The starting design is an 82-residue helical minibinder that lies against a predicted nucleotidyltransferase from Bacillota. All structures, and every shift in binding described here, come from computation and not from experiment.

Target: MIKYVIIYMKDGDNMEIYKGYYSDKKYQFIYNIEDIKKIVKPIFDEYKVNHVLLFGSYARNEASLISDIDLCIIEPKIKSLKLFSLKGDLQKALSKDIDIFQISSIEIDSPIYKNIFSEGITIYDSKYNH

Starting design: DEFAEIDEAYEEIEDYTEEAGDAFLERYERWLRRELRRRAGASLRAQFRYLRRATRHLDRLLARFAERYARAEARRARRRGR

Computed backbone of the complex, before any changes:
């Protein structure tokens, strides 16, 4: 399916406007965060994931039509085949490219670690129902 | 090649089992922590760019692993079912 869309993308301090026909559904909308939470909840429940942060452009309210959804699993540590399967299910459910990694790939208190927690938004937490 | 070390580690996998995949993921995470530490003096943007590239590289390796795992599991299941 091909649709004419207008994509807004930040390039440094400039706003770039991309106009044209796009055939991929993933480039035809931008989620709000509450919709992301609703969609991912049953998936994270099934995979027994306890705590996930959203970060990047979505968390900064700067997402464009071409933005990936950036996720960091805080807890627990997920095994290889399950991590692959989880990413696939999330990408299918959200119809967006997903960049997902585990906090165990990053040293505690490193600049990246601090930034993820500073800008990150809890998108799922099995211990909190808020 | 920036991912040569982890590609070599992946190519060492001989038997495609869940345990082999989990062990590889552990090696990947240790390798990535080391690579990010080496880059701690770079800008935060550059560090996140590297993390994104490494994450996407892992995705490609895990996709290949999952395919080979499925083939190996099918062969093991046929041997069990004889």

Binder helix 2 makes largely polar contacts with the target around Lys77 to Ser80 and Gln102 to Glu107. Helix 3 covers hydrophobic target residues, including Leu81, Phe84 and Ile112, and forms salt bridges with an acidic patch and with Lys87. Each variant alters the binder and is compared with the baseline, the best design up to that point.

L44H is predicted to impair binding severely. Leu44, in helix 3, rests against the target's Pro111, Ile112 and Asn115, whereas histidine holds no lasting contact, and the bridge from binder Glu26 to target Lys77 also disappears. A polar ring is probably a poor fit for this mostly nonpolar patch.

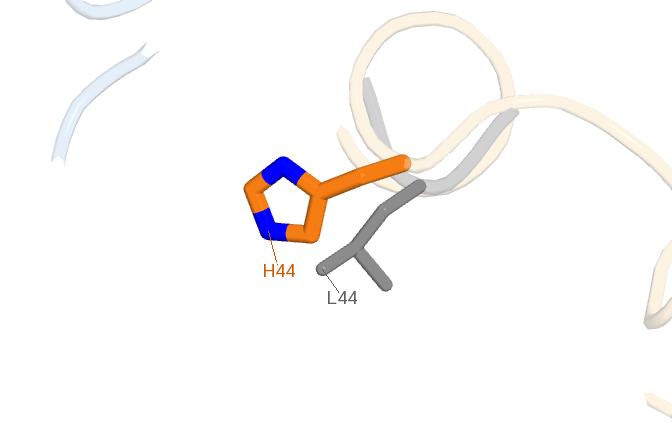
L44H, with the old binder laid onto the new pose and no target residue near enough to draw; close-ups show old side chains in gray, new ones in orange and target residues in blue. The close-ups each come from a single predicted structure, whose polar contacts are dashed; the text follows the consensus of the predictions, so the two can differ.

With E29S+L58V, the predicted effect is neutral. Serine at position 29 in helix 2 gives up the glutamate's salt bridge to target Lys77 and its hydrogen bonds to Gln102 and Ser104, bonding to Ser105 instead. In helix 3, valine loses Leu58's faint contact with target Leu83, and binder Leu62 leaves Phe84. The contacts do not explain why these losses cost so little, and the baseline stands.

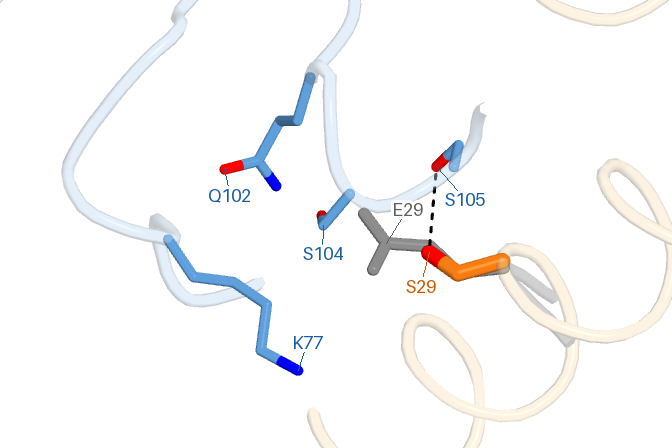
E29S, shown with target Lys77, Gln102, Ser104 and Ser105.

The modelled interface deteriorates sharply with L62K. Leu62, in helix 3, lies against the target's Phe84, and with lysine there the binder has no reliable placement. The likely cause is a charge brought up against a hydrophobic surface.

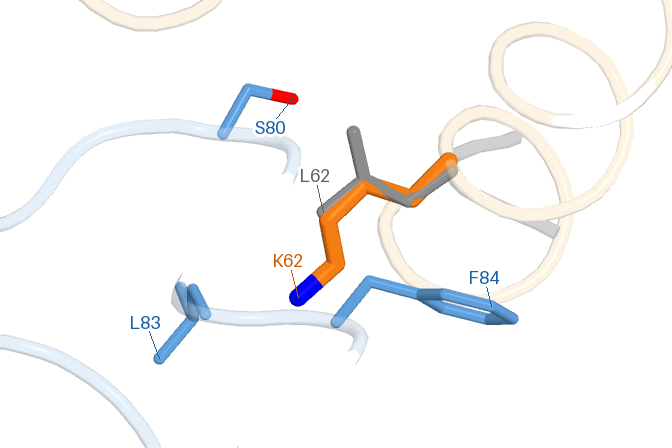
L62K, shown with target Ser80, Leu83 and Phe84.

R52Y makes the modelled interaction much weaker. From helix 3, Arg52 forms salt bridges with the target's Asp68, Asp70 and Asp99, while the variant cannot be positioned with confidence. Tyrosine can donate a hydrogen bond but has no positive charge, which this acidic cluster appears to need.

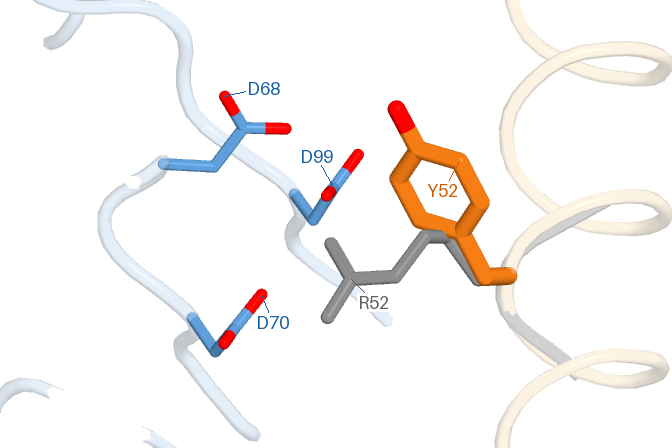
R52Y, superposed on the baseline pose, with target Asp68, Asp70 and Asp99.

For E19D+A63G, the predicted effect is positive, and the pair enters the baseline. Position 19, in helix 2, has no persistent target contact with either acid. In helix 3, Ala63 sits against target Phe84, which glycine only grazes. Since contact is reduced and glycine usually destabilizes helices, the gain has no evident explanation, and neither change can be credited alone.

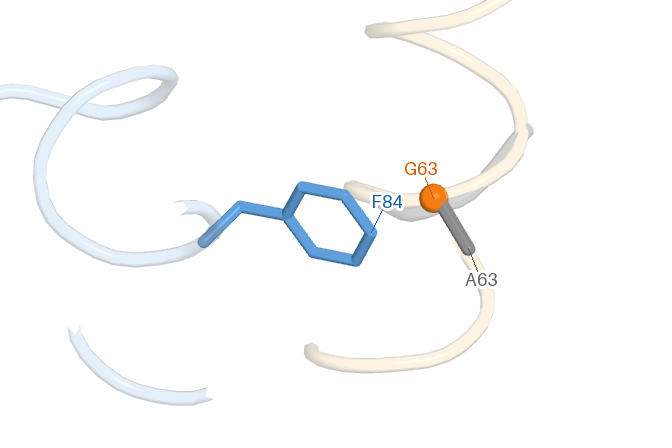
A63G, shown with target Phe84.

L32S has a strongly negative predicted effect. In the new baseline, Leu32 of helix 2 only brushes the target's Ser105, yet serine leaves the binding mode uncertain. So slight a contact hardly explains the result; the leucine may instead help hold the binder's helices together.

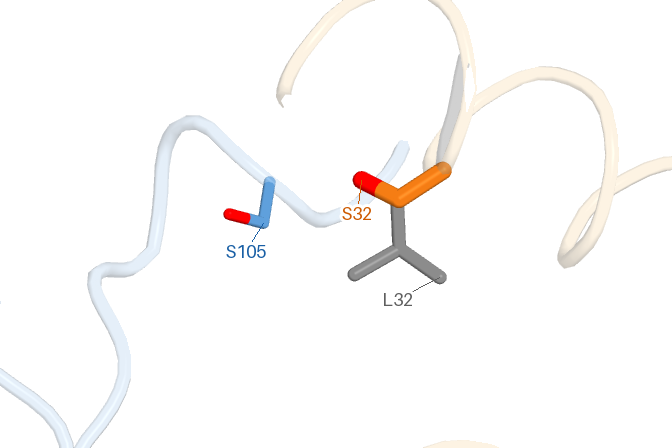
L32S, superposed on the baseline pose, with target Ser105.

L32A+Y69Q is predicted to impair binding greatly. Alanine shortens the side chain near target Ser105, and glutamine replaces the ring of Tyr69, which covers target Leu81 from helix 3. No dependable pose emerges. Both changes remove hydrophobic bulk, and this variant cannot apportion the loss between them.

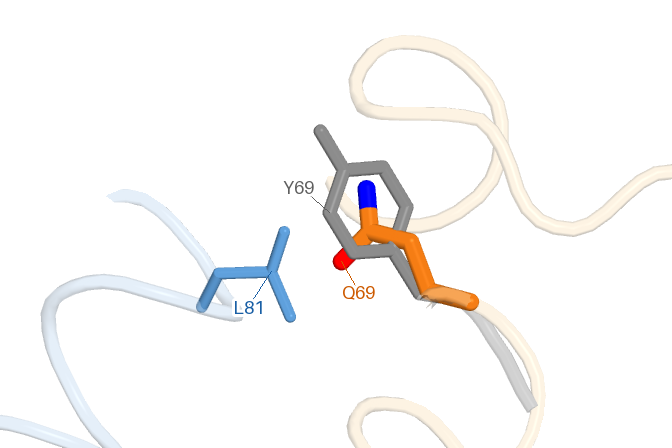
Y69Q, superposed on the baseline pose, with target Leu81.

When L44H is tried on the updated baseline, the modelled interface again deteriorates heavily. Leucine's fit against target Pro111, Ile112 and Asn115 gives way this time to an unresolved pose. The same result in both backgrounds supports a preference for an aliphatic side chain here.

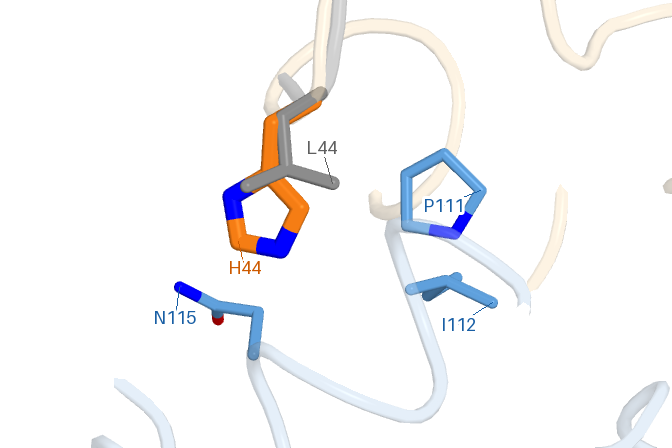
L44H, superposed on the baseline pose, with target Pro111, Ile112 and Asn115.

The modelled interaction gets far weaker with L62D+Y69K. Charged groups replace the binder's nonpolar contacts with target Phe84 and Leu81, and the complex has no well-defined arrangement. Together with L62K, this suggests that position 62 accepts neither sign of charge, although Lys69 may contribute to the loss.

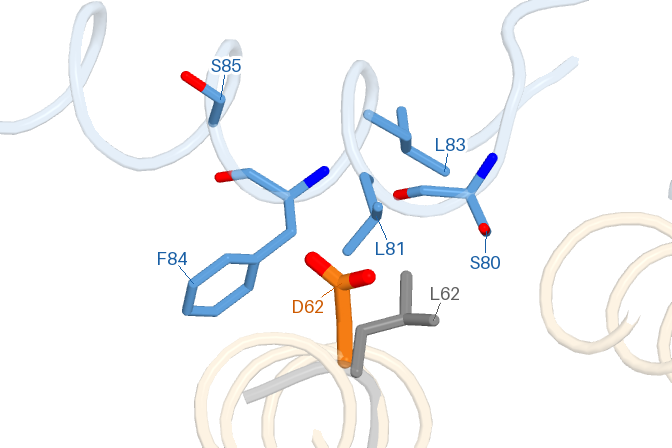
L62D, superposed on the baseline pose, with target Ser80, Leu81, Leu83, Phe84 and Ser85.

Y69Q alone has a large negative predicted effect. Glutamine scarcely reaches target Leu81, and a new contact between binder Asp59 and target Phe84 does not compensate. The broad tyrosine ring seems important for covering Leu81, and its removal could be enough to account for the L32A+Y69Q result.

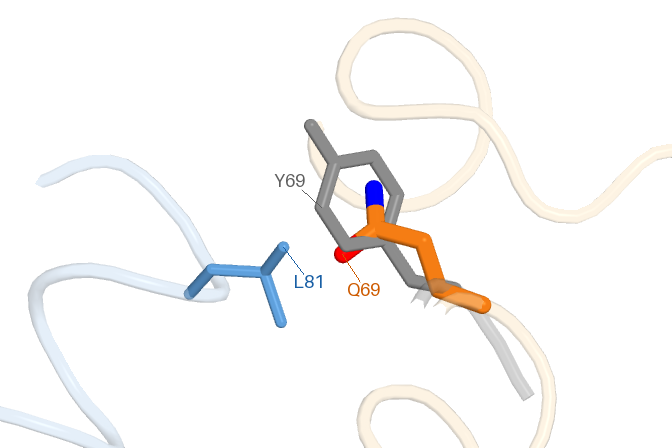
Y69Q, shown with target Leu81.

With D59F, the modelled interface improves, and the change is carried forward. Asp59, in helix 3, touches the target's Lys87 and forms a salt bridge with it. Phenylalanine forfeits the bridge but stays against Lys87 and also reaches Leu83, Phe84 and Ile100. Burying this hydrophobic patch is apparently worth more than the ion pair, whose benefit is partly offset by the cost of shedding water.

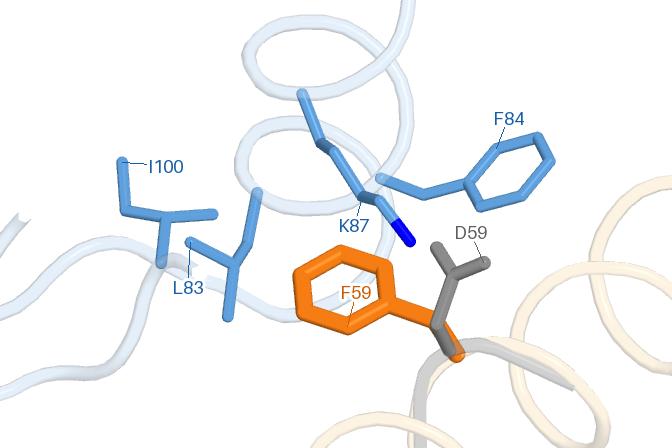
D59F, shown with target Leu83, Phe84, Lys87 and Ile100.

D22L+Y69M is predicted to impair binding substantially. Asp22, in helix 2, lies along target Lys79 and hydrogen-bonds to Ser80, including its backbone, whereas a leucine side chain cannot form such bonds. Methionine keeps position 69 nonpolar but removes the ring over target Leu81. The variant finds no convincing pose, and either change could be responsible.

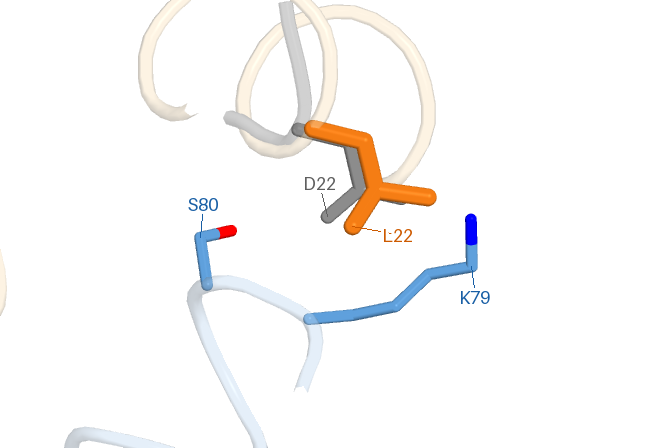
D22L, superposed on the baseline pose, with target Lys79 and Ser80.

For Q47R+F59D, the predicted effect is strongly negative. Arginine puts a charge where Gln47 of helix 3 meets target Ile112, and aspartate removes the ring lying against Leu83, Phe84, Lys87 and Ile100. The binder's placement becomes unreliable. Undoing D59F probably explains part of the loss, leaving the share of Arg47 unknown.

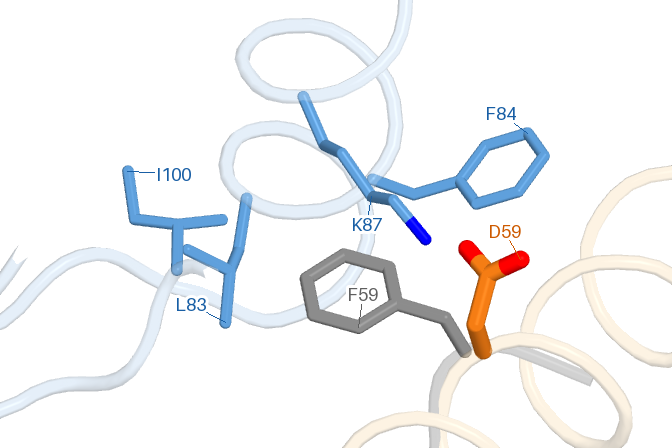
F59D, superposed on the baseline pose, with target Leu83, Phe84, Lys87 and Ile100.

A40R+F59D also leaves the modelled interaction much weaker. Ala40, in the loop between helices 2 and 3, just skims target Pro111; arginine bridges to Glu107 and rests on Ser110 and Pro111. Asp59 regains its bridge to Lys87 but loses the hydrophobic patch. Elsewhere, binder Glu18 meets target Leu81 and binder Leu36 leaves Ile112. The added salt bridges do not seem to make up for the lost nonpolar contact, though Arg40 is not tested alone.

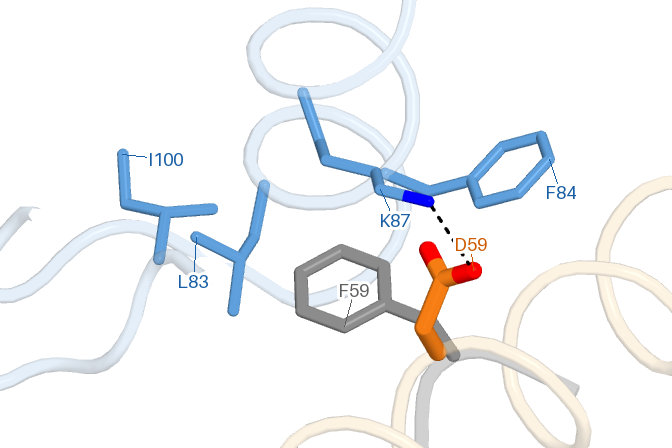
F59D, shown with target Leu83, Phe84, Lys87 and Ile100.

Predicted binding is essentially unchanged by G81R, which is not kept. Neither glycine nor arginine engages the target consistently from this loop position near the binder's C terminus. Binder Leu36 and Gln47 both lose contact with target Ile112, at no apparent cost.

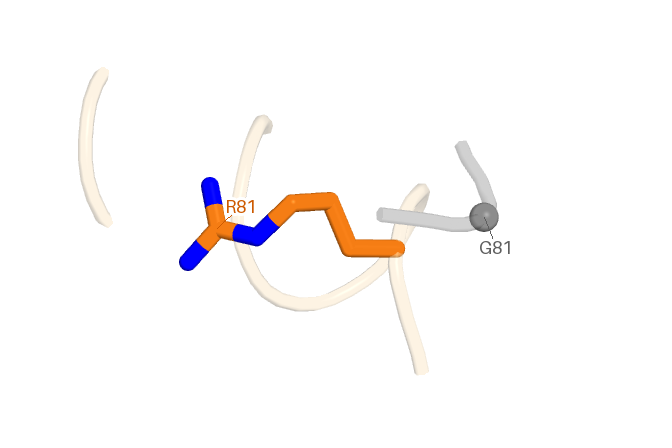
G81R, with no target residue near enough to draw.

R37N leaves the modelled interaction about as strong as before, so the baseline is retained. Arg37, in helix 2, bridges to target Glu107, while asparagine makes no stable contact. Binder Leu32 and Leu62 gain contacts with target Ser105 and Ser80 respectively, Glu29 loses its hydrogen bond to Ser105, and Leu36 and Leu44 leave Ile112. The bridge appears dispensable, although these shifts may mask its contribution.

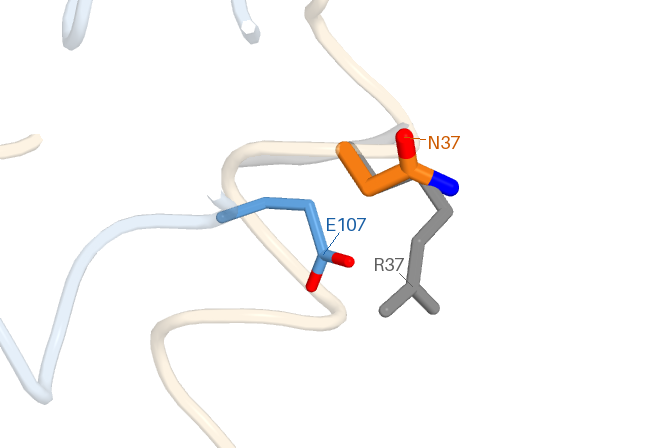
R37N, shown with target Glu107.

The best design overall carries E19D+D59F+A63G. Its interface is modelled with confidence, and it is predicted to bind far better than the starting design.

Final design: DEFAEIDEAYEEIEDYTEDAGDAFLERYERWLRRELRRRAGASLRAQFRYLRRATRHLFRLLGRFAERYARAEARRARRRGR

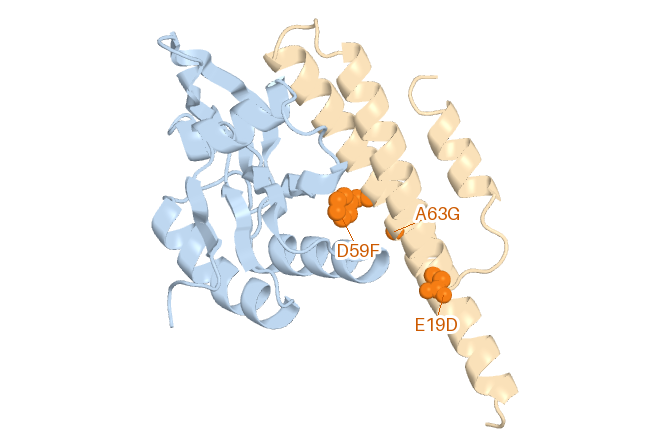
The final complex, with the target in pale blue, the binder in pale orange and the side chains that differ from the start as orange spheres.

For this target, the predictions favor hydrophobic coverage along helix 3, combined with a positive charge at the acidic patch. They favor phenylalanine at binder position 59 against target Leu83, Phe84 and Ile100, leucine at 62 beside Phe84, tyrosine at 69 over Leu81, leucine at 44 by Pro111 and Ile112, and arginine at 52 facing the aspartates. In helix 2, Leu32 appears worth keeping despite its slight contact, as does Asp22 at target Ser80, on less direct evidence. Binder Phe48, Leu51 and Arg56 also sit in the interface but remain untested.

The predictions argue against polar or charged replacements at the hydrophobic positions, against removing the charge at 52, and against shrinking Leu32. Salt bridges differ in value: those from positions 29 and 37 can be lost with little predicted effect, and at 59 an aromatic ring is favored over the bridge.